# Side-chain requirements at a nanobody interface with a PIG-L family deacetylase

Target, a PIG-L family deacetylase from Alphaproteobacteria: MTERYNAPLLAAAAAAPFATIDELSGGGAVLVLAPHPDDETLACGAAIAAAAEAEIEVRVAIVTDGSRSHRASARFPAERLAALRRREVTRAVGILSEGHVTPIWLGYTDLAAPEDEATFLELADRLGDLSGISAVWTTWGGDPHPDHLRTWRLALWLSARLGSQLWGCPVWGRLGTSWPVPRAMRRFASDPWRPRKARAVEAHVSQMTRLIDDDPDGFMMPPGLKTHFIATDEIFIRS

Starting binder, a nanobody (VHH): DVQLQASGGGSVQAGGSLRLSCVASQNISRLVKLGWYRQVPGSQRERVALIKVVYIEYAGSVEGRFTISRDNAKNSIYLQMNNLKPEDSAVYYCRAEGEDDYWGQGTQVTVSS

A model of the two together, with the target as the first chain:
């Protein structure tokens, strides 16, 4: 569907006010919840870079292992693909944060992100001390992907308990959604960090190239869409 | 567990059209790959059309002639096949992928010259 963007959403975003990094952080530390390795970079990589440069504490947690992007690959069975994608996101977050942030790898299976409160509690314990988190950034719940909706619900549950802000950053919602156009949007100007975001996007080699070429149904980011994520302002939807 | 029921196959002369349907037993909005594959006896199953989240890929041999679509309210996936050719004759299988990979039982398409 490289031929079609979610024009209503993108038009609303283009009319939205710009946010500063201080507004998006809520005055404290930020927790980023990424459903898959790459979502943190695609959705809010420029904002992560900006927060790190402003010396705002950022924690990046990767919820699922991305092991199902190339299910039919004999060269990259699930465990090997997960290990590769863990290395890719570690490199990408390192690029964005200039080495200051190592992502927390939660390791849930791709397409099986947590959905229930018992698992949310176990996950929250694994994240460690969350005092001081004033904003949660995650993918938008309107993204038409089950792990994005599940991670959105996790973020809602968690931010309510922390008393933090919650911002949803569309990835797939930029192409289409069944959700209404949201009212509380901000843009984050990505221009100053675009070269760094581009390098971080490219670090996700398994998703951005044909490195894994023995699964004809495997995921590869269309070049036009890759350019879109690098070149356009990031969208933050207030919950 | 997702059950897929494919239908709409049949016999048609070259140049004709068919519309395949695949009904899922549960909500397809939770599924990330939805598509149609076909198999000729003695050959491997090949991709015809696949919806990957929000974008669609077609096999080169069917591009411009076939259209895949989905209707989440009806838990259904469709394949509109126009300008059919004898080489399109095959058993057509629908596929859905979520936590597991699910396949329909197939529906026969026969295109006579």

Residues are numbered sequentially along each chain, not by an antibody scheme. All structures and outcomes described here are computational predictions, untested by experiment.

The site spans loops and helices of the target. One of its loops presents Asp217, which is surrounded by the binder's Lys33, Tyr37, Arg47, Leu50, Lys52 and Arg95. The binder's CDR3 lies against target Arg68 and Arg71, its CDR1 meets target Leu111, His145 and Pro146, and its CDR2 reaches target Pro144, Trp172, Leu175 and Pro222. Each trial modifies the parent sequence, meaning the best binder so far, and is compared with it.

## The CDR3 and CDR2 loops

The first trial introduces p.Gly98Arg in CDR3, where the glycine backbone hydrogen-bonds to target Arg71. The predicted consequence is greatly weakened binding. The variant has no reliable pose on the target. The loop may depend on glycine's small size or backbone freedom, and a positive charge is probably unwelcome near the target's arginines.

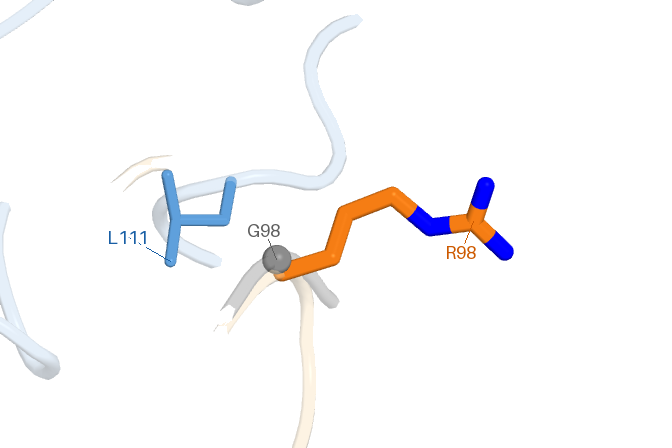
The p.Gly98Arg variant laid onto the parent's pose near target Leu111, with the old side chain gray, the new one orange and target residues blue. Here and below, any dashes link polar atoms that lie close in one sampled model; the discussion ignores those that don't recur across predictions.

The substitution p.Ile56Glu alters a CDR2 residue that only grazes target Met1. Our calculations indicate that it is roughly neutral toward complex formation. Glu56 makes the same marginal contact, suggesting that the position is too peripheral for its charge to matter. The parent sequence is retained.

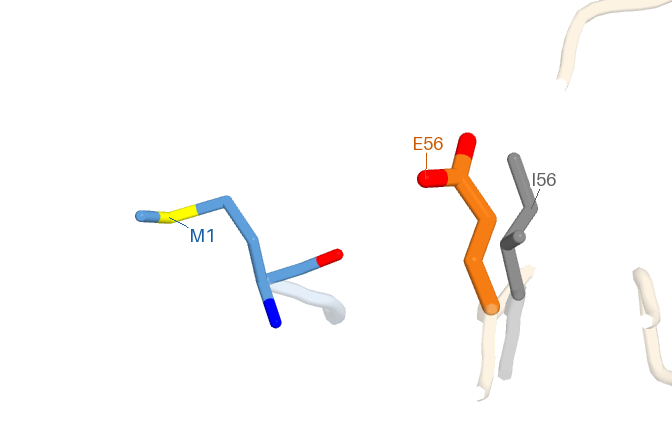
The p.Ile56Glu substitution beside target Met1.

In CDR3, p.Asp100Glu lengthens an acidic side chain that lightly brushes target Arg71. The variant shows essentially unchanged predicted binding. Despite its extra methylene group, Glu100 engages the arginine no more closely, and the substitution is not adopted.

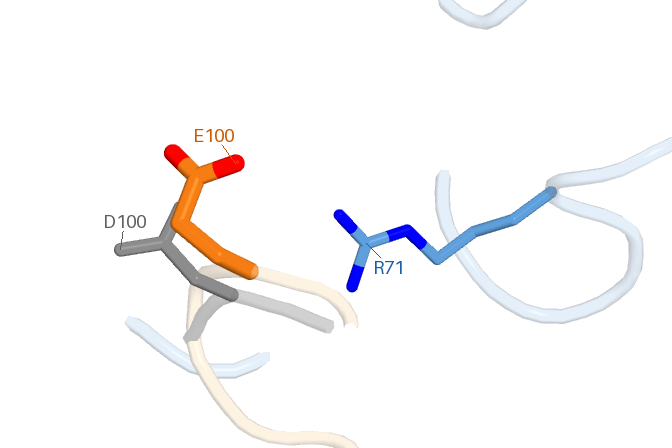
The p.Asp100Glu substitution beside target Arg71.

## The surface around target Leu111 and Asp217

The next trial combines p.Asp100Glu, at that marginal contact, with p.Val32Leu in CDR1, where the valine rests against target Leu111, His145 and Pro146. Carrying both, the binder is predicted to be severely impaired relative to the parent sequence. No dependable pose is found. Because Glu100 is tolerated alone, suspicion falls on the larger Leu32, although this trial does not isolate it.

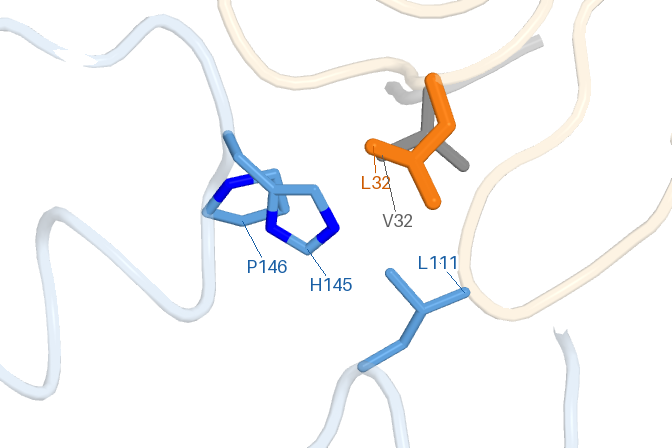
The p.Val32Leu substitution with target Leu111, His145 and Pro146.

The substitution p.Leu50Asp replaces a CDR2 leucine that lies against target Asp217. The computed binding outlook is negative. The variant's placement is uncertain, so its contacts cannot be assigned. It plausibly suffers from losing the leucine's packing and from setting one carboxylate beside another.

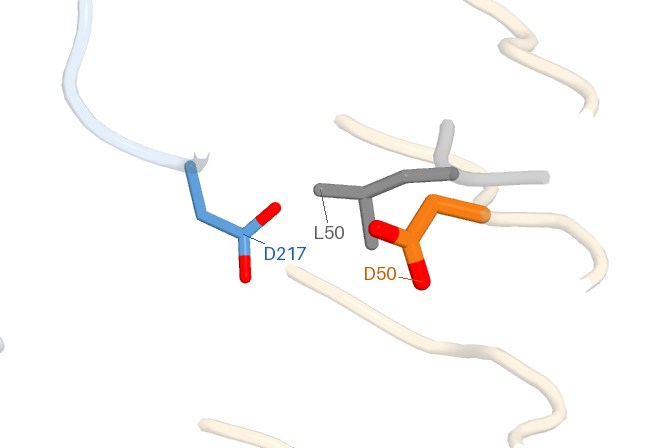
The p.Leu50Asp substitution next to target Asp217.

Two CDR3 acids are exchanged in p.Glu99Trp and p.Asp101Trp. Binder Glu99 hydrogen-bonds through its backbone to target Arg68 and Arg71, while Asp101 scarcely reaches Arg71. With this pair, predicted affinity rises. Trp99 keeps both backbone bonds and adds packing against target Arg68, Thr109, Leu111 and Ala112, and Trp101 settles against Arg71. Broad indole rings suit both arginine side chains and nonpolar surfaces, which may explain the gain, though the two contributions cannot be separated. This variant becomes the parent sequence.

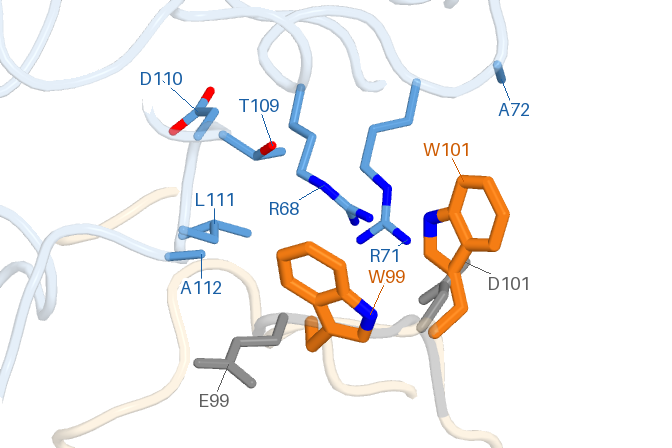
The p.Glu99Trp and p.Asp101Trp substitutions with target Arg68, Arg71, Ala72 and the Thr109 to Ala112 segment.

The substitution p.Trp99Lys exchanges the ring lying on target Arg68, Thr109, Leu111 and Ala112 for a flexible, charged chain. The modelled consequence is weakened binding. Lys99 retains only the backbone bond to Arg71, losing the bond to Arg68 and all the packing. This supports a role for the tryptophan's broad surface, although repulsion from the target's arginines may also contribute. Trp99 stays.

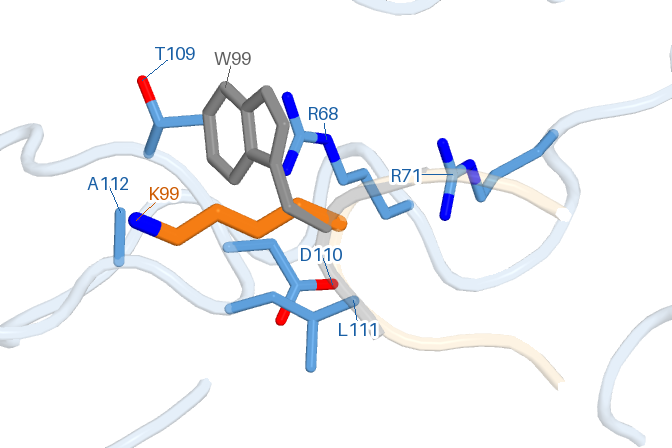
The p.Trp99Lys substitution with target Arg68, Arg71 and the Thr109 to Ala112 segment.

## Contacts along the three binding loops

In CDR2, p.Val54Ala shortens a side chain that sits against target Leu175. Our calculations indicate that it favors complex formation. Ala54 still touches Leu175, so the contacts do not explain the improvement, though a smaller residue might let the loop settle more easily. The alanine joins both tryptophans in the parent sequence.

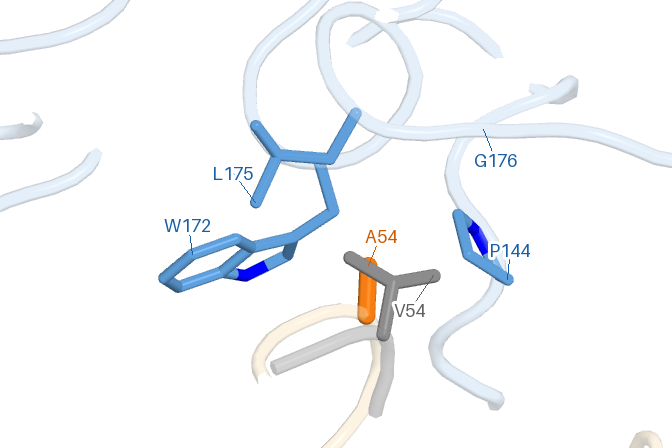
The p.Val54Ala substitution among target Pro144, Trp172, Leu175 and Gly176.

The substitution p.Val32Leu is now made alone, at the valine nestled against target Leu111, His145 and Pro146. The variant shows sharply reduced predicted binding. Again no credible pose emerges, and this time the leucine accounts for the loss by itself. Both residues are hydrophobic, so the likely problem is shape: the space appears to fit a short, beta-branched side chain but not a longer one.

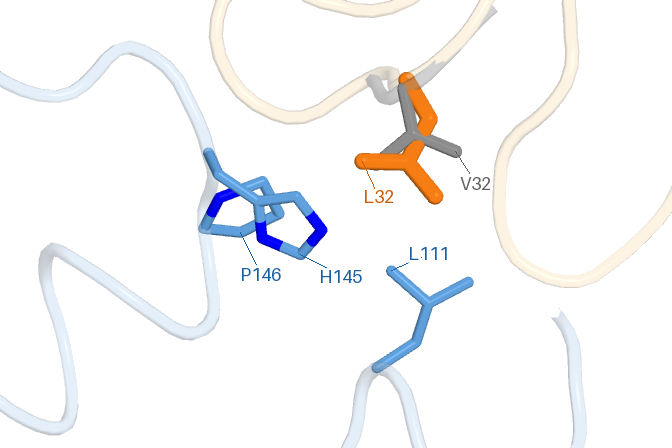
The p.Val32Leu substitution against target Leu111, His145 and Pro146.

The next trial pairs p.Ser29Lys, at a CDR1 serine that skims target Pro146, with p.Gly98Leu, at the glycine bonded to target Arg71. Carrying these, the binder is predicted to bind far less well than the parent sequence. Lys29 finds no stable partner, and Leu98 gives up the backbone bond for a glancing contact with target Leu111. Binder Asp100 gains a salt bridge to Arg71, while binder Arg30 loses one to target Glu115. A disturbed CDR3 is a plausible cause, but either substitution could contribute.

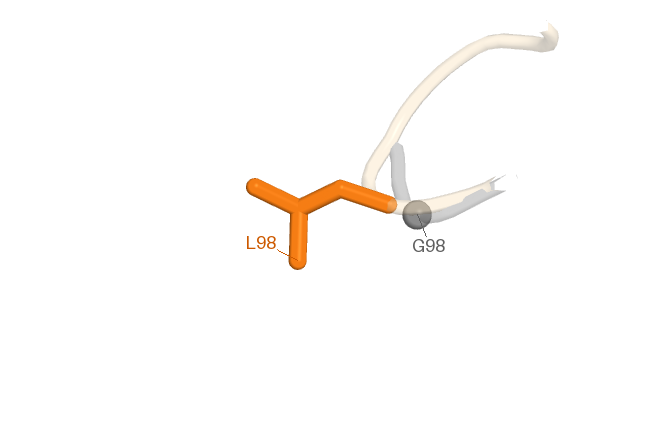
The p.Gly98Leu substitution, with no target residue near enough to be drawn.

The same glycine is replaced in p.Gly98Glu, together with p.Arg30Ser in CDR1. Binder Arg30 forms a salt bridge with target Glu115 but also lies near the like-charged Arg150. The predicted outlook for binding is unfavorable. Ser30 only grazes target Pro146, and Glu98 brushes Leu111 without the bond to Arg71. Binder Asp100 again pairs with Arg71, and binder Tyr55 loses contact with target Met1. Any relief of repulsion seems insufficient to offset the losses, which cannot be assigned to one substitution.

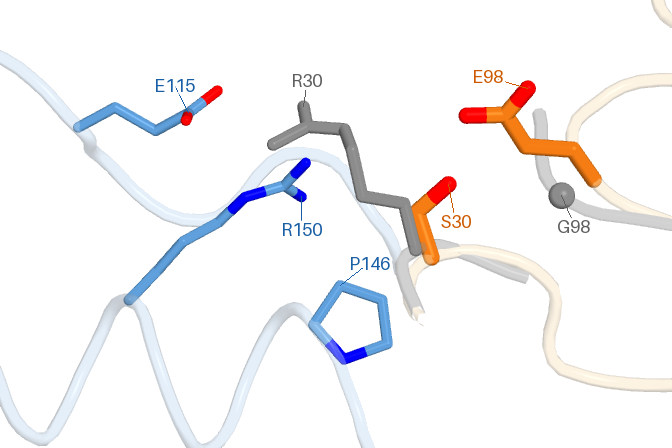
The p.Arg30Ser and p.Gly98Glu variant, with target Glu115, Pro146 and Arg150.

## The CDR2 face and CDR3 beside target Arg71

Two CDR2 substitutions follow: p.Leu50Gly, at the leucine against target Asp217, and p.Tyr55Phe, at a tyrosine resting on target Met1 and Pro222. With the binder so modified, computed affinity falls. Phe55 keeps both contacts and adds target Phe219, but Gly50 has no lasting contact, and binder Tyr37 loses its hydrogen bond to Asp217. Together with the Asp50 result, this suggests that the leucine supports the arrangement around Asp217, although the effect of Phe55 alone is unknown.

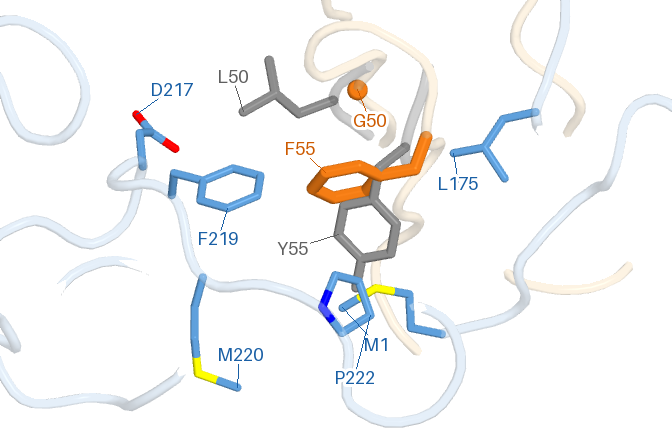
The p.Tyr55Phe and p.Leu50Gly substitutions with target Met1, Leu175, Asp217, Phe219, Met220 and Pro222.

The substitutions p.Val53Ile and p.Ile56Val act on a valine lying against target Pro144, His145 and Trp172 and on the isoleucine that grazes target Met1. The predicted consequence is largely preserved binding. Ile53 keeps His145 and Trp172 but loses Pro144, Val56 lightly touches target Met1 and Thr2, and binder Tyr55 parts from Met1. These conservative exchanges appear to be accommodated without benefit, and neither is carried forward.

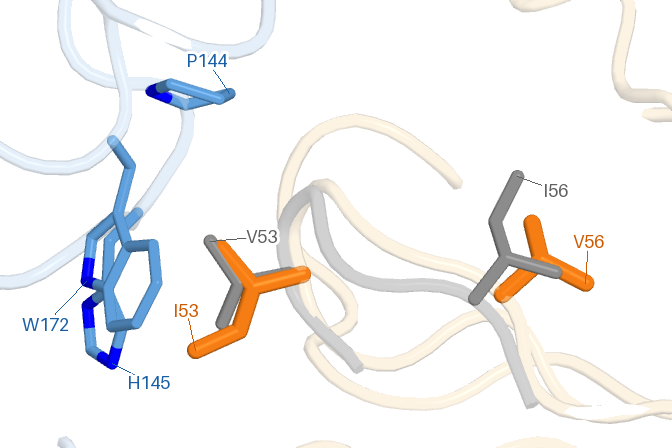
The p.Val53Ile and p.Ile56Val variant, with target Pro144, His145 and Trp172.

The substitution p.Gly98Ser places a small polar side chain on the residue whose backbone bonds to target Arg71. Our calculations indicate that it disfavors complex formation. Ser98 loses that bond and only skims target Arg71 and Leu111. Basic, hydrophobic, acidic and small polar replacements have now all appeared in poorer variants, two of them as single substitutions. The simplest inference is that the loop needs a conformation most accessible to glycine.

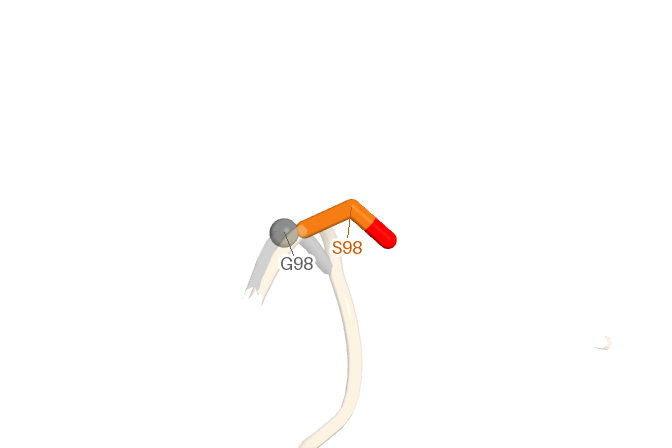
The p.Gly98Ser substitution, with no target residue within drawing range.

The next trial joins p.Tyr55Arg, at the tyrosine on target Met1 and Pro222, with p.Glu97Gln, at a CDR3 glutamate that packs against target Arg71 and forms a salt bridge with it. The variant shows greatly reduced binding in the prediction. It cannot be placed on the target with confidence. Introducing a charge beside nonpolar residues and removing an ion pair are both plausible causes, and this trial cannot distinguish them.

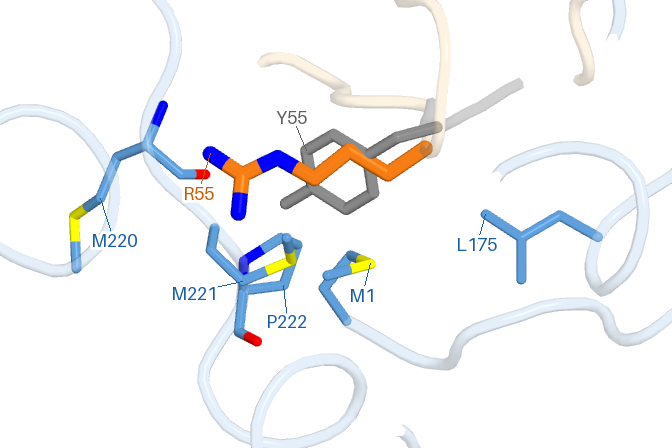
The p.Tyr55Arg substitution laid onto the parent's pose, with target Met1, Leu175, Met220, Met221 and Pro222.

In p.Tyr55Ile, the ring resting on target Met1 and Pro222 gives way to a branched aliphatic side chain. Carrying it, the binder improves on the parent sequence in predicted binding. Ile55 leaves Met1, keeps Pro222 and gains target Trp172, Phe219 and Leu225. The backbone bond of binder Gly98 also shifts from target Arg71 to Arg68. The compact isoleucine probably enters a hydrophobic recess that the tyrosine does not fill, and it is carried forward.

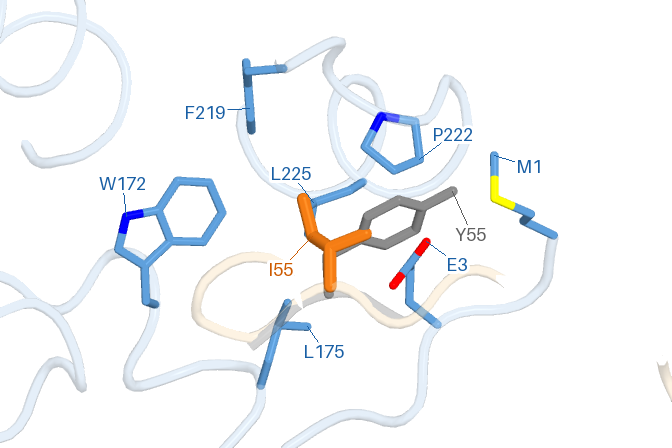
The p.Tyr55Ile substitution with target Met1, Glu3, Trp172, Leu175, Phe219, Pro222 and Leu225.

## The assembled interface

The best design overall carries p.Val54Ala, p.Tyr55Ile, p.Glu99Trp and p.Asp101Trp. It is predicted to bind far better than the starting nanobody, and its interface is modelled with confidence.

Final binder sequence: DVQLQASGGGSVQAGGSLRLSCVASQNISRLVKLGWYRQVPGSQRERVALIKVAIIEYAGSVEGRFTISRDNAKNSIYLQMNNLKPEDSAVYYCRAEGWDWYWGQGTQVTVSS

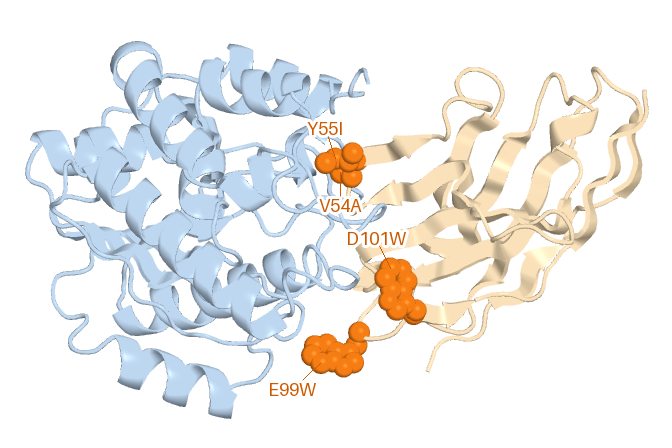
The whole final complex, with the target pale blue, the binder pale orange and side chains that differ from the start as orange spheres.

The predictions favor a binder that surrounds target Asp217 with complementary groups. Binder Arg47 and Arg95 supply salt bridges, Tyr37 and Lys33 supply hydrogen bonds, and Leu50 and Lys52 pack alongside. Of these, only position 50 is varied, and the results argue against an acid or a glycine there.

On the target's nonpolar surfaces, fit appears to matter more than bulk. The predictions favor valine over leucine at binder position 32, valine or isoleucine at 53, alanine at 54 against target Trp172 and Leu175, and isoleucine at 55 among target Trp172, Phe219, Pro222 and Leu225.

Near target Arg68 and Arg71, they favor glycine at binder position 98 and tryptophan at 99, with Glu97 retained for its salt bridge, although that residue is never varied alone. Trp101 arrives with Trp99 but is not among the final contacts, so its own value is uncertain. Binder positions 56 and 100 tolerate the replacements tried. The changes the predictions most clearly discourage are a longer side chain at 32, any side chain at 98, and a positive charge in place of Trp99.